Interviewer: What is the target?

Designer: It is 4-hydroxybenzoyl-CoA thioesterase from Pseudomonadota. The site combines a strand with a neighboring aromatic patch on a helix and its adjoining loop.

Interviewer: The target sequence is MSHFAMQQKVLFQHCDPAGIVFYPRYFEMINAVVEQWFEESLNESFAAIIVAGDGVPTRRIDTDFPRPSRLGETLTFTLDVARLGRSSLDLRIAATCGGEARLNAELTLVRIARADGRPKPWPDAIVDVIESLPASPLGSSLSSSFNKEPSHGKG

The starting minibinder, 64 residues long, is MRYEIRARFSEMPLEQFLELLKEVQEWVPELAEQHQIEKVKMKFYAKRNGSDKFSPRLDIDLER

Computed backbone of the complex, before any changes:
């Protein structure tokens, strides 16, 4: 099971005039999932990242939209870590409604210094938290590009 | 820095594909403005499925 989930109700603001979710609004909903996960699970809010002079842009997003979603439906979003790189993070996000697949996305985030746009390593605290998460349901392994020993036992 | 968006949509009739095209036309300028993008390369196409349905695909590459 995914370590992180949140629900989002399809509101009028998400929809085209026919009551079907307008494609760009899904990306706003995905961004909300990522932001909430950083704050709740990684203990580093987007506000803190910006104060530190950094950013975490999405370098790549690959999505599949198997079925439309309609006004008034509640979507369950799940997030799993597929791979952790030195400055990058691959995430898998899915949305379901009543068990039916509505969205499957793979994202690559990159931590950068905002002053020059160059990649920066994830802080050790973030690496420790991510390495303590349960194994990804579909992923084979987290990236081993970080040279940290697995001595952080986490309960 | 380069940013990539890839999207695949369930099959749909031609009329619905054209409506999706309008949605993409509204979205791309927002992306370019929000991210101070200097180059945009976009492919939006659909493959016929042997019926009256098409499977759209969207590839957007953005470069700052």
């Amino acid at each position: 099971m995914s370590h992180f989930a949140m629900q989002q109700k399809v509101l009028f603001q998400h929809c085209d005039p026919a009551g079907i979710v307008f494609y760009p609004r899904y990306f706003e909903m995905i961004n909300a999932v990522v932001e909430q996960w950083f704050e709740e699970s990684l203990n580093e809010s987007f506000a803190a990242i910006i104060v530190a002079g950094d950013g975490v842009p999405t370098r790549r997003i690959d999505t599949d939209f198997p079925r439309p979603s309609r006004l008034g439906e509640t979507l369950t979003f799940t997030l799993d870590v597929a791979r952790l790189g030195r400055s990058s993070l691959d995430l898998r996000i899915a949305a379901t409604c009543g068990g039916e697949a509505r969205l499957n996305a793979e994202l690559t985030l990159v931590r950068i210094a905002r002053a020059d746009g160059r990649p920066k390593p994830w802080p050790d605290a973030i690496v420790d938290v991510i390495e303590s998460l349960p194994a990804s349901p579909l992923g084979s392994s987290l990236s081993s590009s970080f040279n940290k020993e697995p001595s952080h036992g986490k309960g | 820095m380069r940013y990539e968006i890839r999207a695949r949509f369930s099959e749909m009739p031609l009329e619905q594909f054209l409506e999706l095209l309008k949605e993409v036309q509204e979205w791309v300028p927002e992306l370019a403005e929000q991210h101070q993008i200097e180059k945009v390369k976009m492919k939006f196409y659909a493959k016929r499925n042997g019926s009256d349905k098409f499977s759209p695909r969207l590839d957007i590459d953005l470069e700052r």

How do they meet?

Designer: The binder's first strand pairs with the target strand running from R59 to F65, while its helix lies against target F22, Y23, P24 and F27. All structures and binding effects here are model predictions, with nothing measured. Each design is compared with the parent sequence, meaning the best so far.

Interviewer: What happens with A7L in the binder's strand?

Designer: Binder A7 rests against target Y23. The swap is expected to reduce affinity. Leucine only grazes target T63 and F65, and neighboring hydrogen bonds to T63 disappear, suggesting that its bulk disturbs the strand pairing.

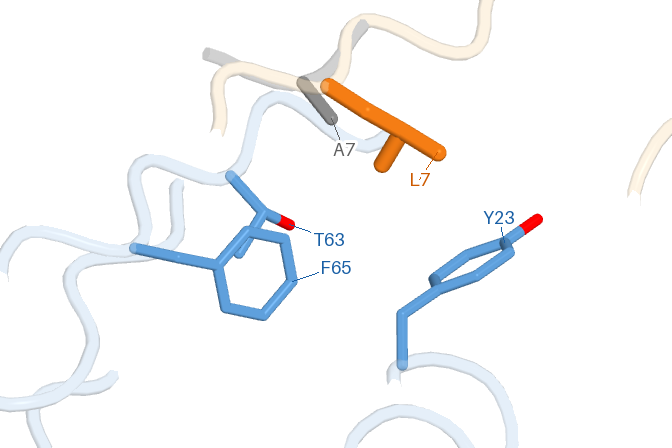
A7L near target Y23, T63 and F65, with the old side chain gray, the new one orange and target residues blue. Dashes in these pictures mark polar contacts in a single prediction; the text goes by what most predictions agree on, which may be fewer bonds.

Interviewer: And R8K?

Designer: Binder R8 forms a salt bridge with target D62 and a hydrogen bond to the T63 backbone, besides pairing backbones with T63 and F65. Lysine is expected to reduce affinity. Only the backbone pairing survives, so arginine's longer reach and branched tip probably matter beyond its charge.

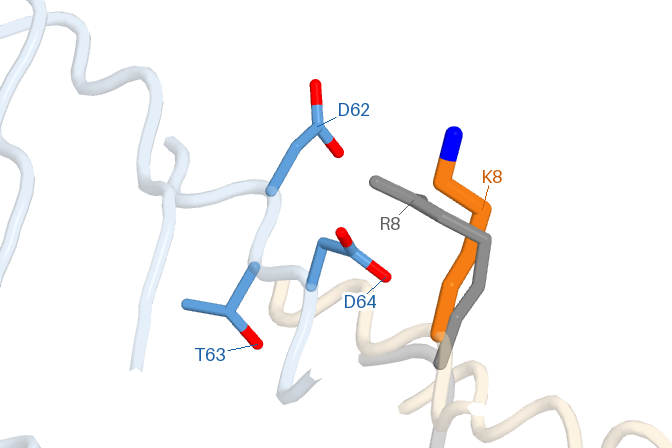
R8K beside target D62, T63 and D64.

Interviewer: What about F9I+E23A?

Designer: Binder F9 lies against target Y23 and F65. Binder E23 touches target F22 and hydrogen-bonds to the Y23 backbone, but sits near the like-charged D16. Together, the swaps are expected to reduce affinity sharply. Isoleucine still meets both rings, while alanine keeps only F22, and binder R8 loses a hydrogen bond to target T63. Smaller side chains may fill the site poorly, though neither swap can be singled out.

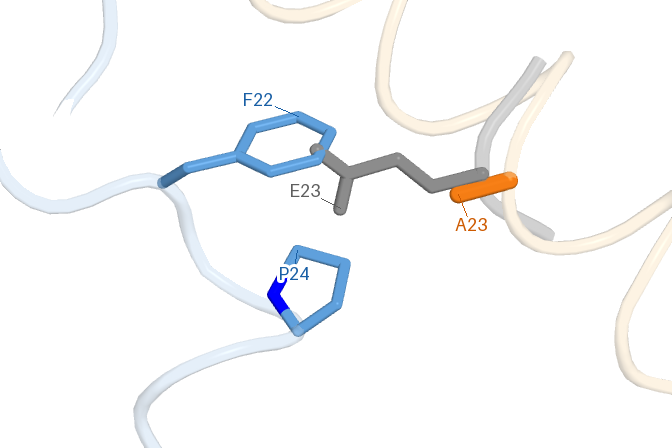
E23A near target F22 and P24, with the old binder laid onto the new pose.

Interviewer: How does R6L+E23L fare?

Designer: Binder R6 pairs backbones with target I61 and T63 and lies against D62, while E23 sits by target D16, F22 and Y23. We expect this pair to reduce affinity. The strands stay paired and binder V24 now touches target Y23, but hydrogen bonds from the swapped positions to T63 and Y23 go. Losing a positive charge beside D62 may contribute.

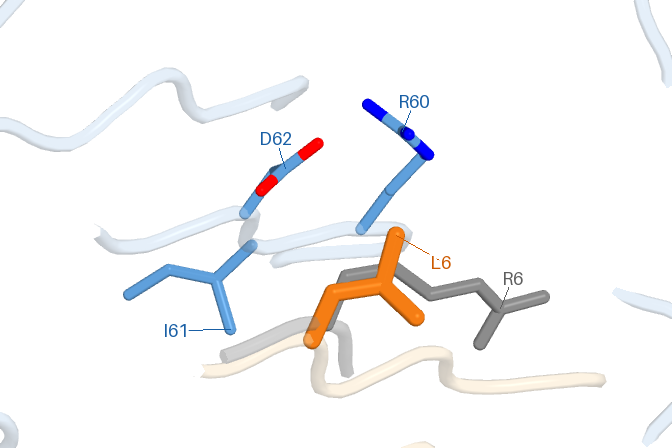
R6L beside target R60, I61 and D62.

Interviewer: Take E4H+R8K.

Designer: Binder E4 pairs backbones with target R59 and I61 and rests on R60, and R8 bridges to target D62. The combination is expected to reduce affinity greatly. Histidine keeps the old contacts, while lysine touches target D64 but loses the salt bridge. Binder E23 also loses its hydrogen bond to target Y23. Since R8K alone costs less, removing the acid beside R60 probably adds to the damage.

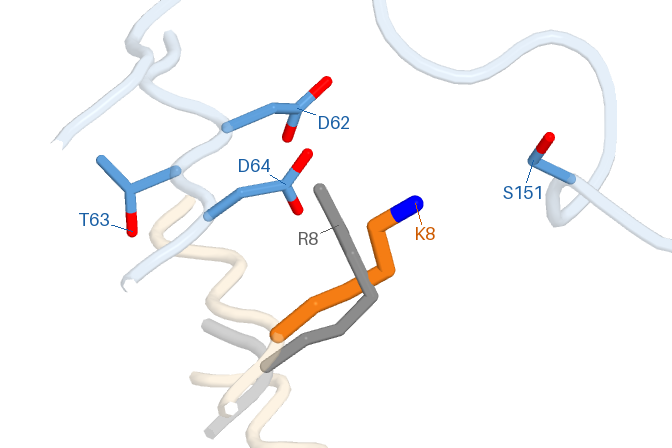
R8K near target D62, T63 and D64.

Interviewer: What does R6Q+S10V do?

Designer: Binder R6 lies over target D62. S10, in the loop after the strand, pairs backbones with target F65 and touches P66. These swaps are expected to reduce affinity. Valine preserves serine's contacts, and glutamine gains a hydrogen bond to target R60 while losing one to T63. The missing positive charge is again a suspect, but valine could share responsibility.

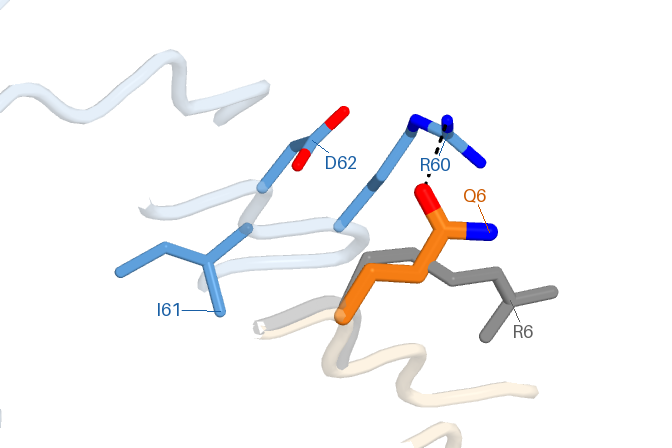
R6Q alongside target R60, I61 and D62.

Interviewer: What about V24T in the binder's helix?

Designer: V24 has no consistent contact with the target. Threonine is expected to enhance affinity, and this design becomes the parent sequence. T24 both touches and hydrogen-bonds to target Y23. It resembles valine in shape but adds a hydroxyl, which plausibly suits tyrosine. The gain comes despite binder R6, R8 and E23 each giving up a hydrogen bond.

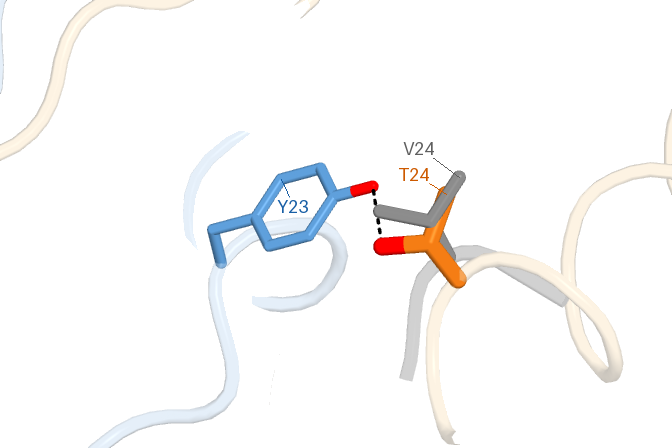
V24T next to target Y23.

Interviewer: And S10P+E23M on that background?

Designer: Binder S10 hydrogen-bonds to the target F65 backbone and touches P66, while E23 contacts target F22 close to the acidic D16. This design is expected to enhance affinity, so both swaps join V24T in the parent sequence. Proline cannot donate the backbone hydrogen bond, but nestles against F65 and P66. Methionine lies against D16 and F22 without charge repulsion. Either change could supply the benefit.

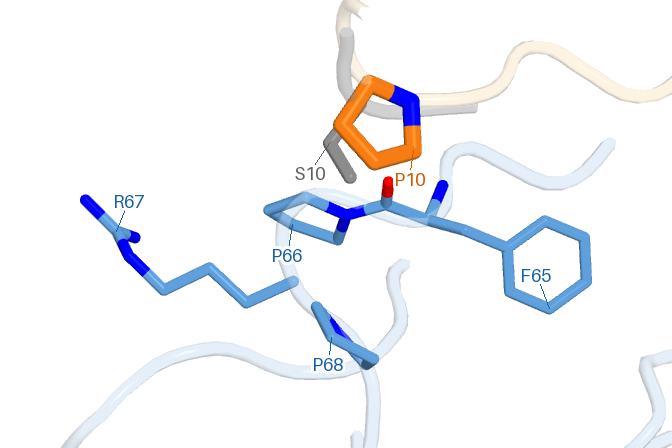
S10P near target F65, P66, R67 and P68.

Interviewer: How about R6F?

Designer: Binder R6 now lies against target D62 and near the like-charged R60. An aromatic ring here is expected to reduce affinity. It keeps the backbone pairing and touches both residues, but that packing apparently cannot replace a positive charge beside D62.

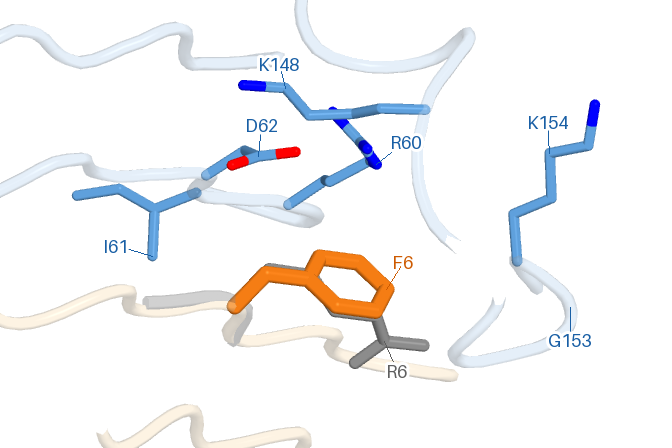
R6F near target R60, I61 and D62.

Interviewer: What comes of F9I+K41I?

Designer: Binder F9 contacts target Y23 and F65, whereas K41, on the second strand, has no regular target partner. The pair is expected to reduce affinity substantially. Binder I9 and A7 both lose target F65, although P10 gains target R67, and I41 stays clear. Both designs containing F9I fare badly, which suggests the ring matters, but neither isolates it.

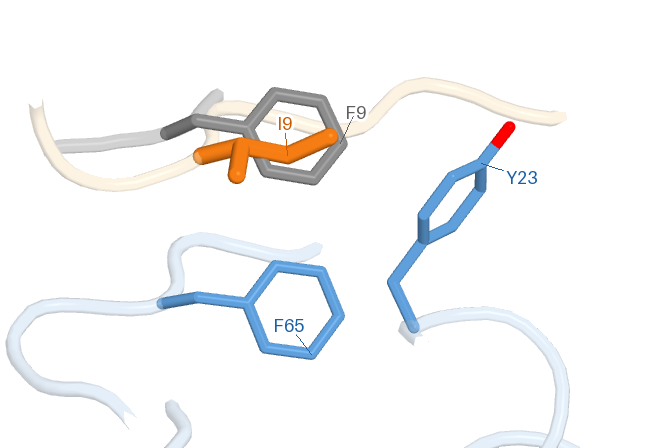
F9I beside target Y23 and F65.

Interviewer: And R2M+R57A?

Designer: Binder R2 makes a backbone hydrogen bond to target R59, while R57, on the third strand, has no lasting target contact. Here the swaps are expected to reduce affinity steeply. Methionine only brushes R59, and alanine gains no partner. Elsewhere contacts shuffle: binder W27 loses target F22, and binder F44 replaces L58 against target Y23. The binder may sit differently, but the contacts do not reveal which swap is responsible.

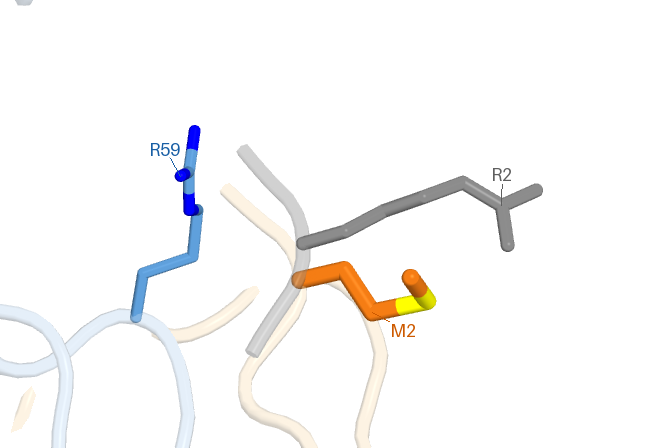
R2M near target R59.

Interviewer: What does Q25K do?

Designer: Q25 is on the binder's helix and does not consistently touch the target. Affinity is expected to stay about the same, so the parent sequence stands. Lysine finds no partner either, which probably explains the tolerance.

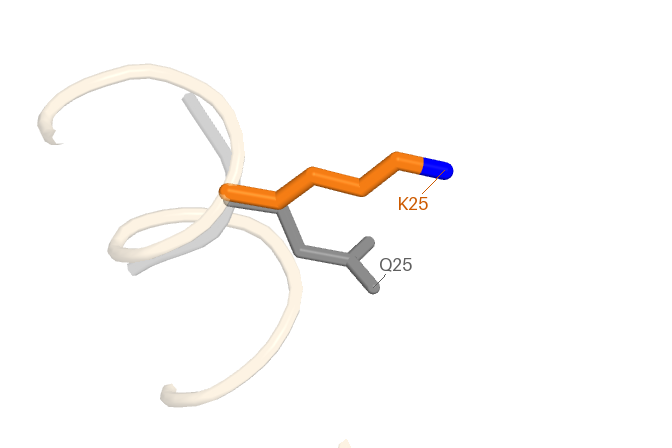
Q25K, with no target residue close enough to draw.

Interviewer: Consider Y3H+Y45R.

Designer: Binder Y3 skims target P57, T58 and R59, and Y45, on the second strand, has no stable target contact. Replacing both is expected to reduce affinity. Histidine gains a hydrogen bond to the T58 backbone and arginine makes no steady contact, while binder T24 loses its packing against target Y23. That loss might outweigh the new bond.

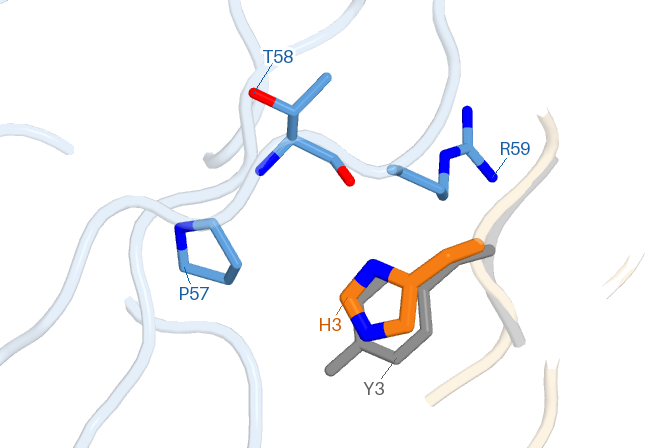
Y3H near target P57, T58 and R59.

Interviewer: What about I5F?

Designer: Binder I5 sits against target F27 and I61. Phenylalanine is expected to reduce affinity. It keeps both partners and also reaches target Y23, so the contacts alone do not explain the result. The ring may crowd a space that isoleucine already fills.

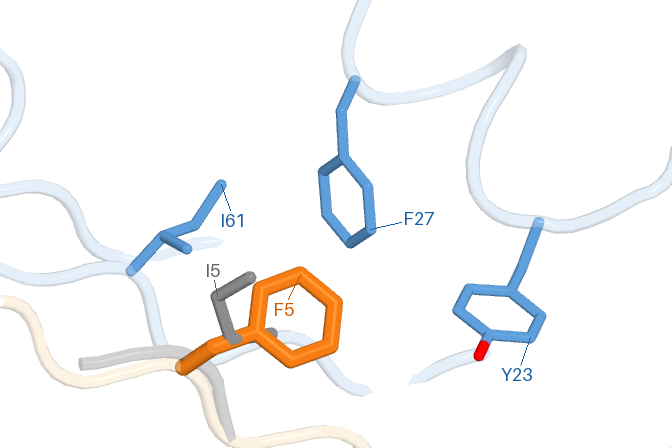
I5F among target Y23, F27 and I61.

Interviewer: And R6K?

Designer: Binder R6 lies between target R60 and D62. Lysine is expected to leave affinity essentially unchanged, and it is not carried forward. It retains the backbone pairing and the D62 contact, without the close approach to R60's charge. This supports the idea that positive charge matters more here than arginine's shape.

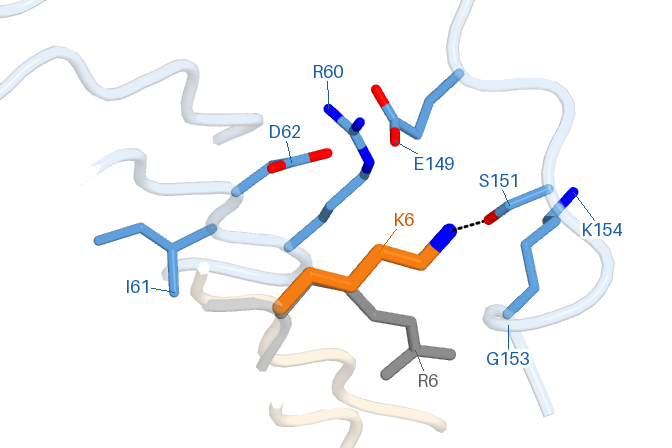
R6K next to target R60, I61 and D62.

Interviewer: How does R2K+E26A turn out?

Designer: Binder R2 has its backbone hydrogen bond to target R59, and E26, on the helix, has no steady partner. Little change in affinity is expected, and the parent sequence stays. Lysine just grazes R59 and alanine remains out of contact, so that hydrogen bond seems dispensable.

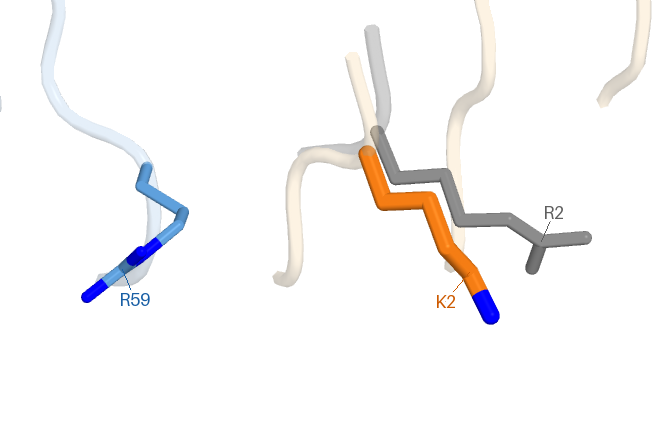
R2K beside target R59, in the design that includes E26A.

Interviewer: And R2K alone?

Designer: It replaces the same arginine bonded to target R59, and again affinity is expected to hold roughly level. The contact fades as before, suggesting that E26A was not masking anything. Methionine also lost this bond, so its loss alone is unlikely to explain R2M+R57A.

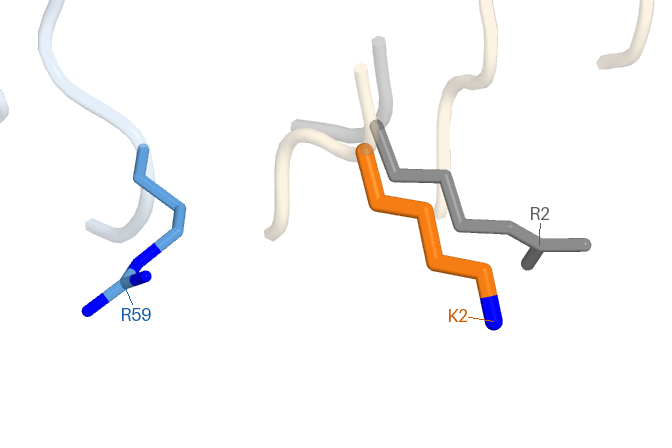
R2K near target R59.

Interviewer: What happens with W27V?

Designer: W27, on the binder's helix, spreads across target F22, Y23, P24 and F27. Valine is expected to reduce affinity by a wide margin. It keeps F22 and P24 but loses Y23 and F27, probably because it is too small to cover the aromatic patch.

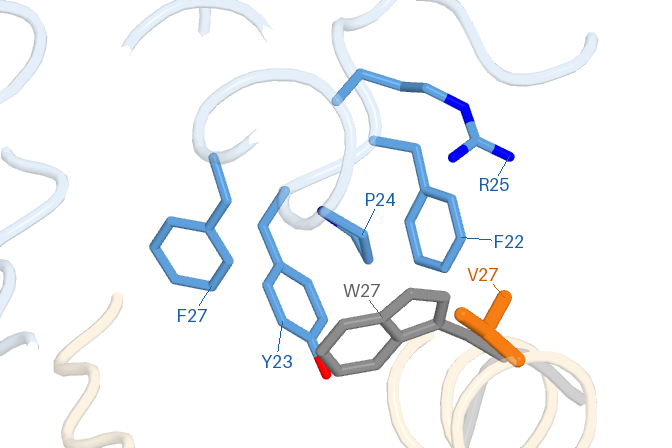
W27V facing target F22, Y23, P24 and F27.

Interviewer: And R6E?

Designer: Binder R6 rests on target D62, with R60 nearby. Reversing its charge is expected to reduce affinity severely. Glutamate gains a salt bridge to R60 but puts a negative charge beside D62. That neighbor appears to dominate, consistent with lysine being tolerated and the uncharged replacements faring worse.

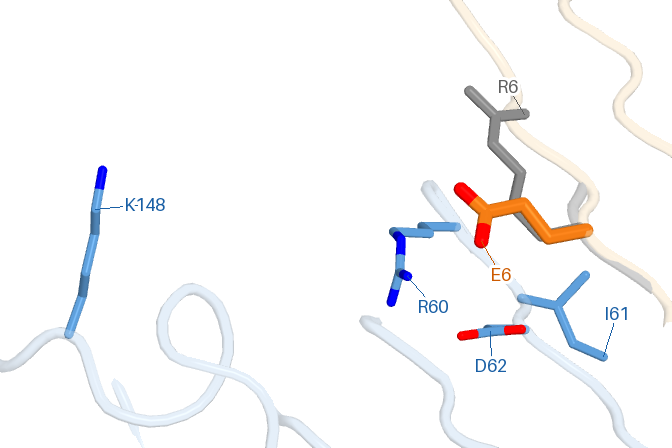
R6E near target R60, I61 and D62.

Interviewer: Which design comes out best overall?

Designer: The one carrying S10P+E23M+V24T. It is expected to enhance affinity greatly over the start, and its interface is predicted with confidence. Its sequence is MRYEIRARFPEMPLEQFLELLKMTQEWVPELAEQHQIEKVKMKFYAKRNGSDKFSPRLDIDLER

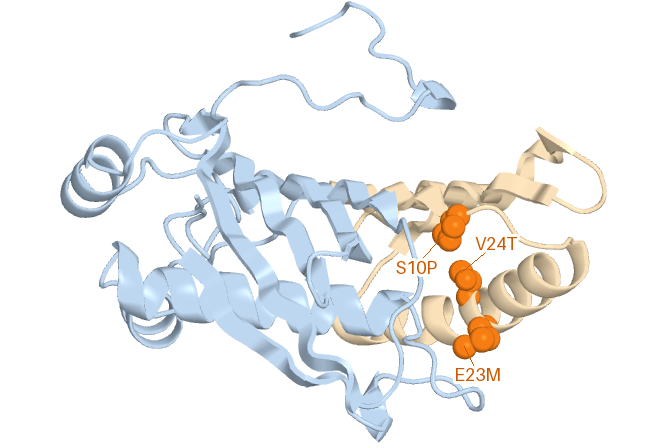
The final complex, with the target pale blue, the binder pale orange and side chains that differ from the start as orange spheres.

Interviewer: So what does this target want from a binder?

Designer: The predictions favor a strand paired along target R59 to F65, with matching charges: binder E4 by target R60, arginine or lysine at binder position 6 by target D62, and specifically arginine at position 8, bridging to target D62 and D64. Between them, they favor binder I5 and a small A7, probably with an aromatic F9 against target Y23 and F65.

On the binder's helix, they favor a large W27 over the aromatic patch and T24 offering a hydroxyl to target Y23. Binder M23 by target D16 and F22 is favored together with P10 against target F65 and P66. Binder positions 25 and 26 look tolerant, and position 2 accepts lysine.

The predictions argue against extra bulk at binder positions 5 and 7, shrinking W27, and removing or reversing the positive charge beside target D62, even when the replacement gains a new contact.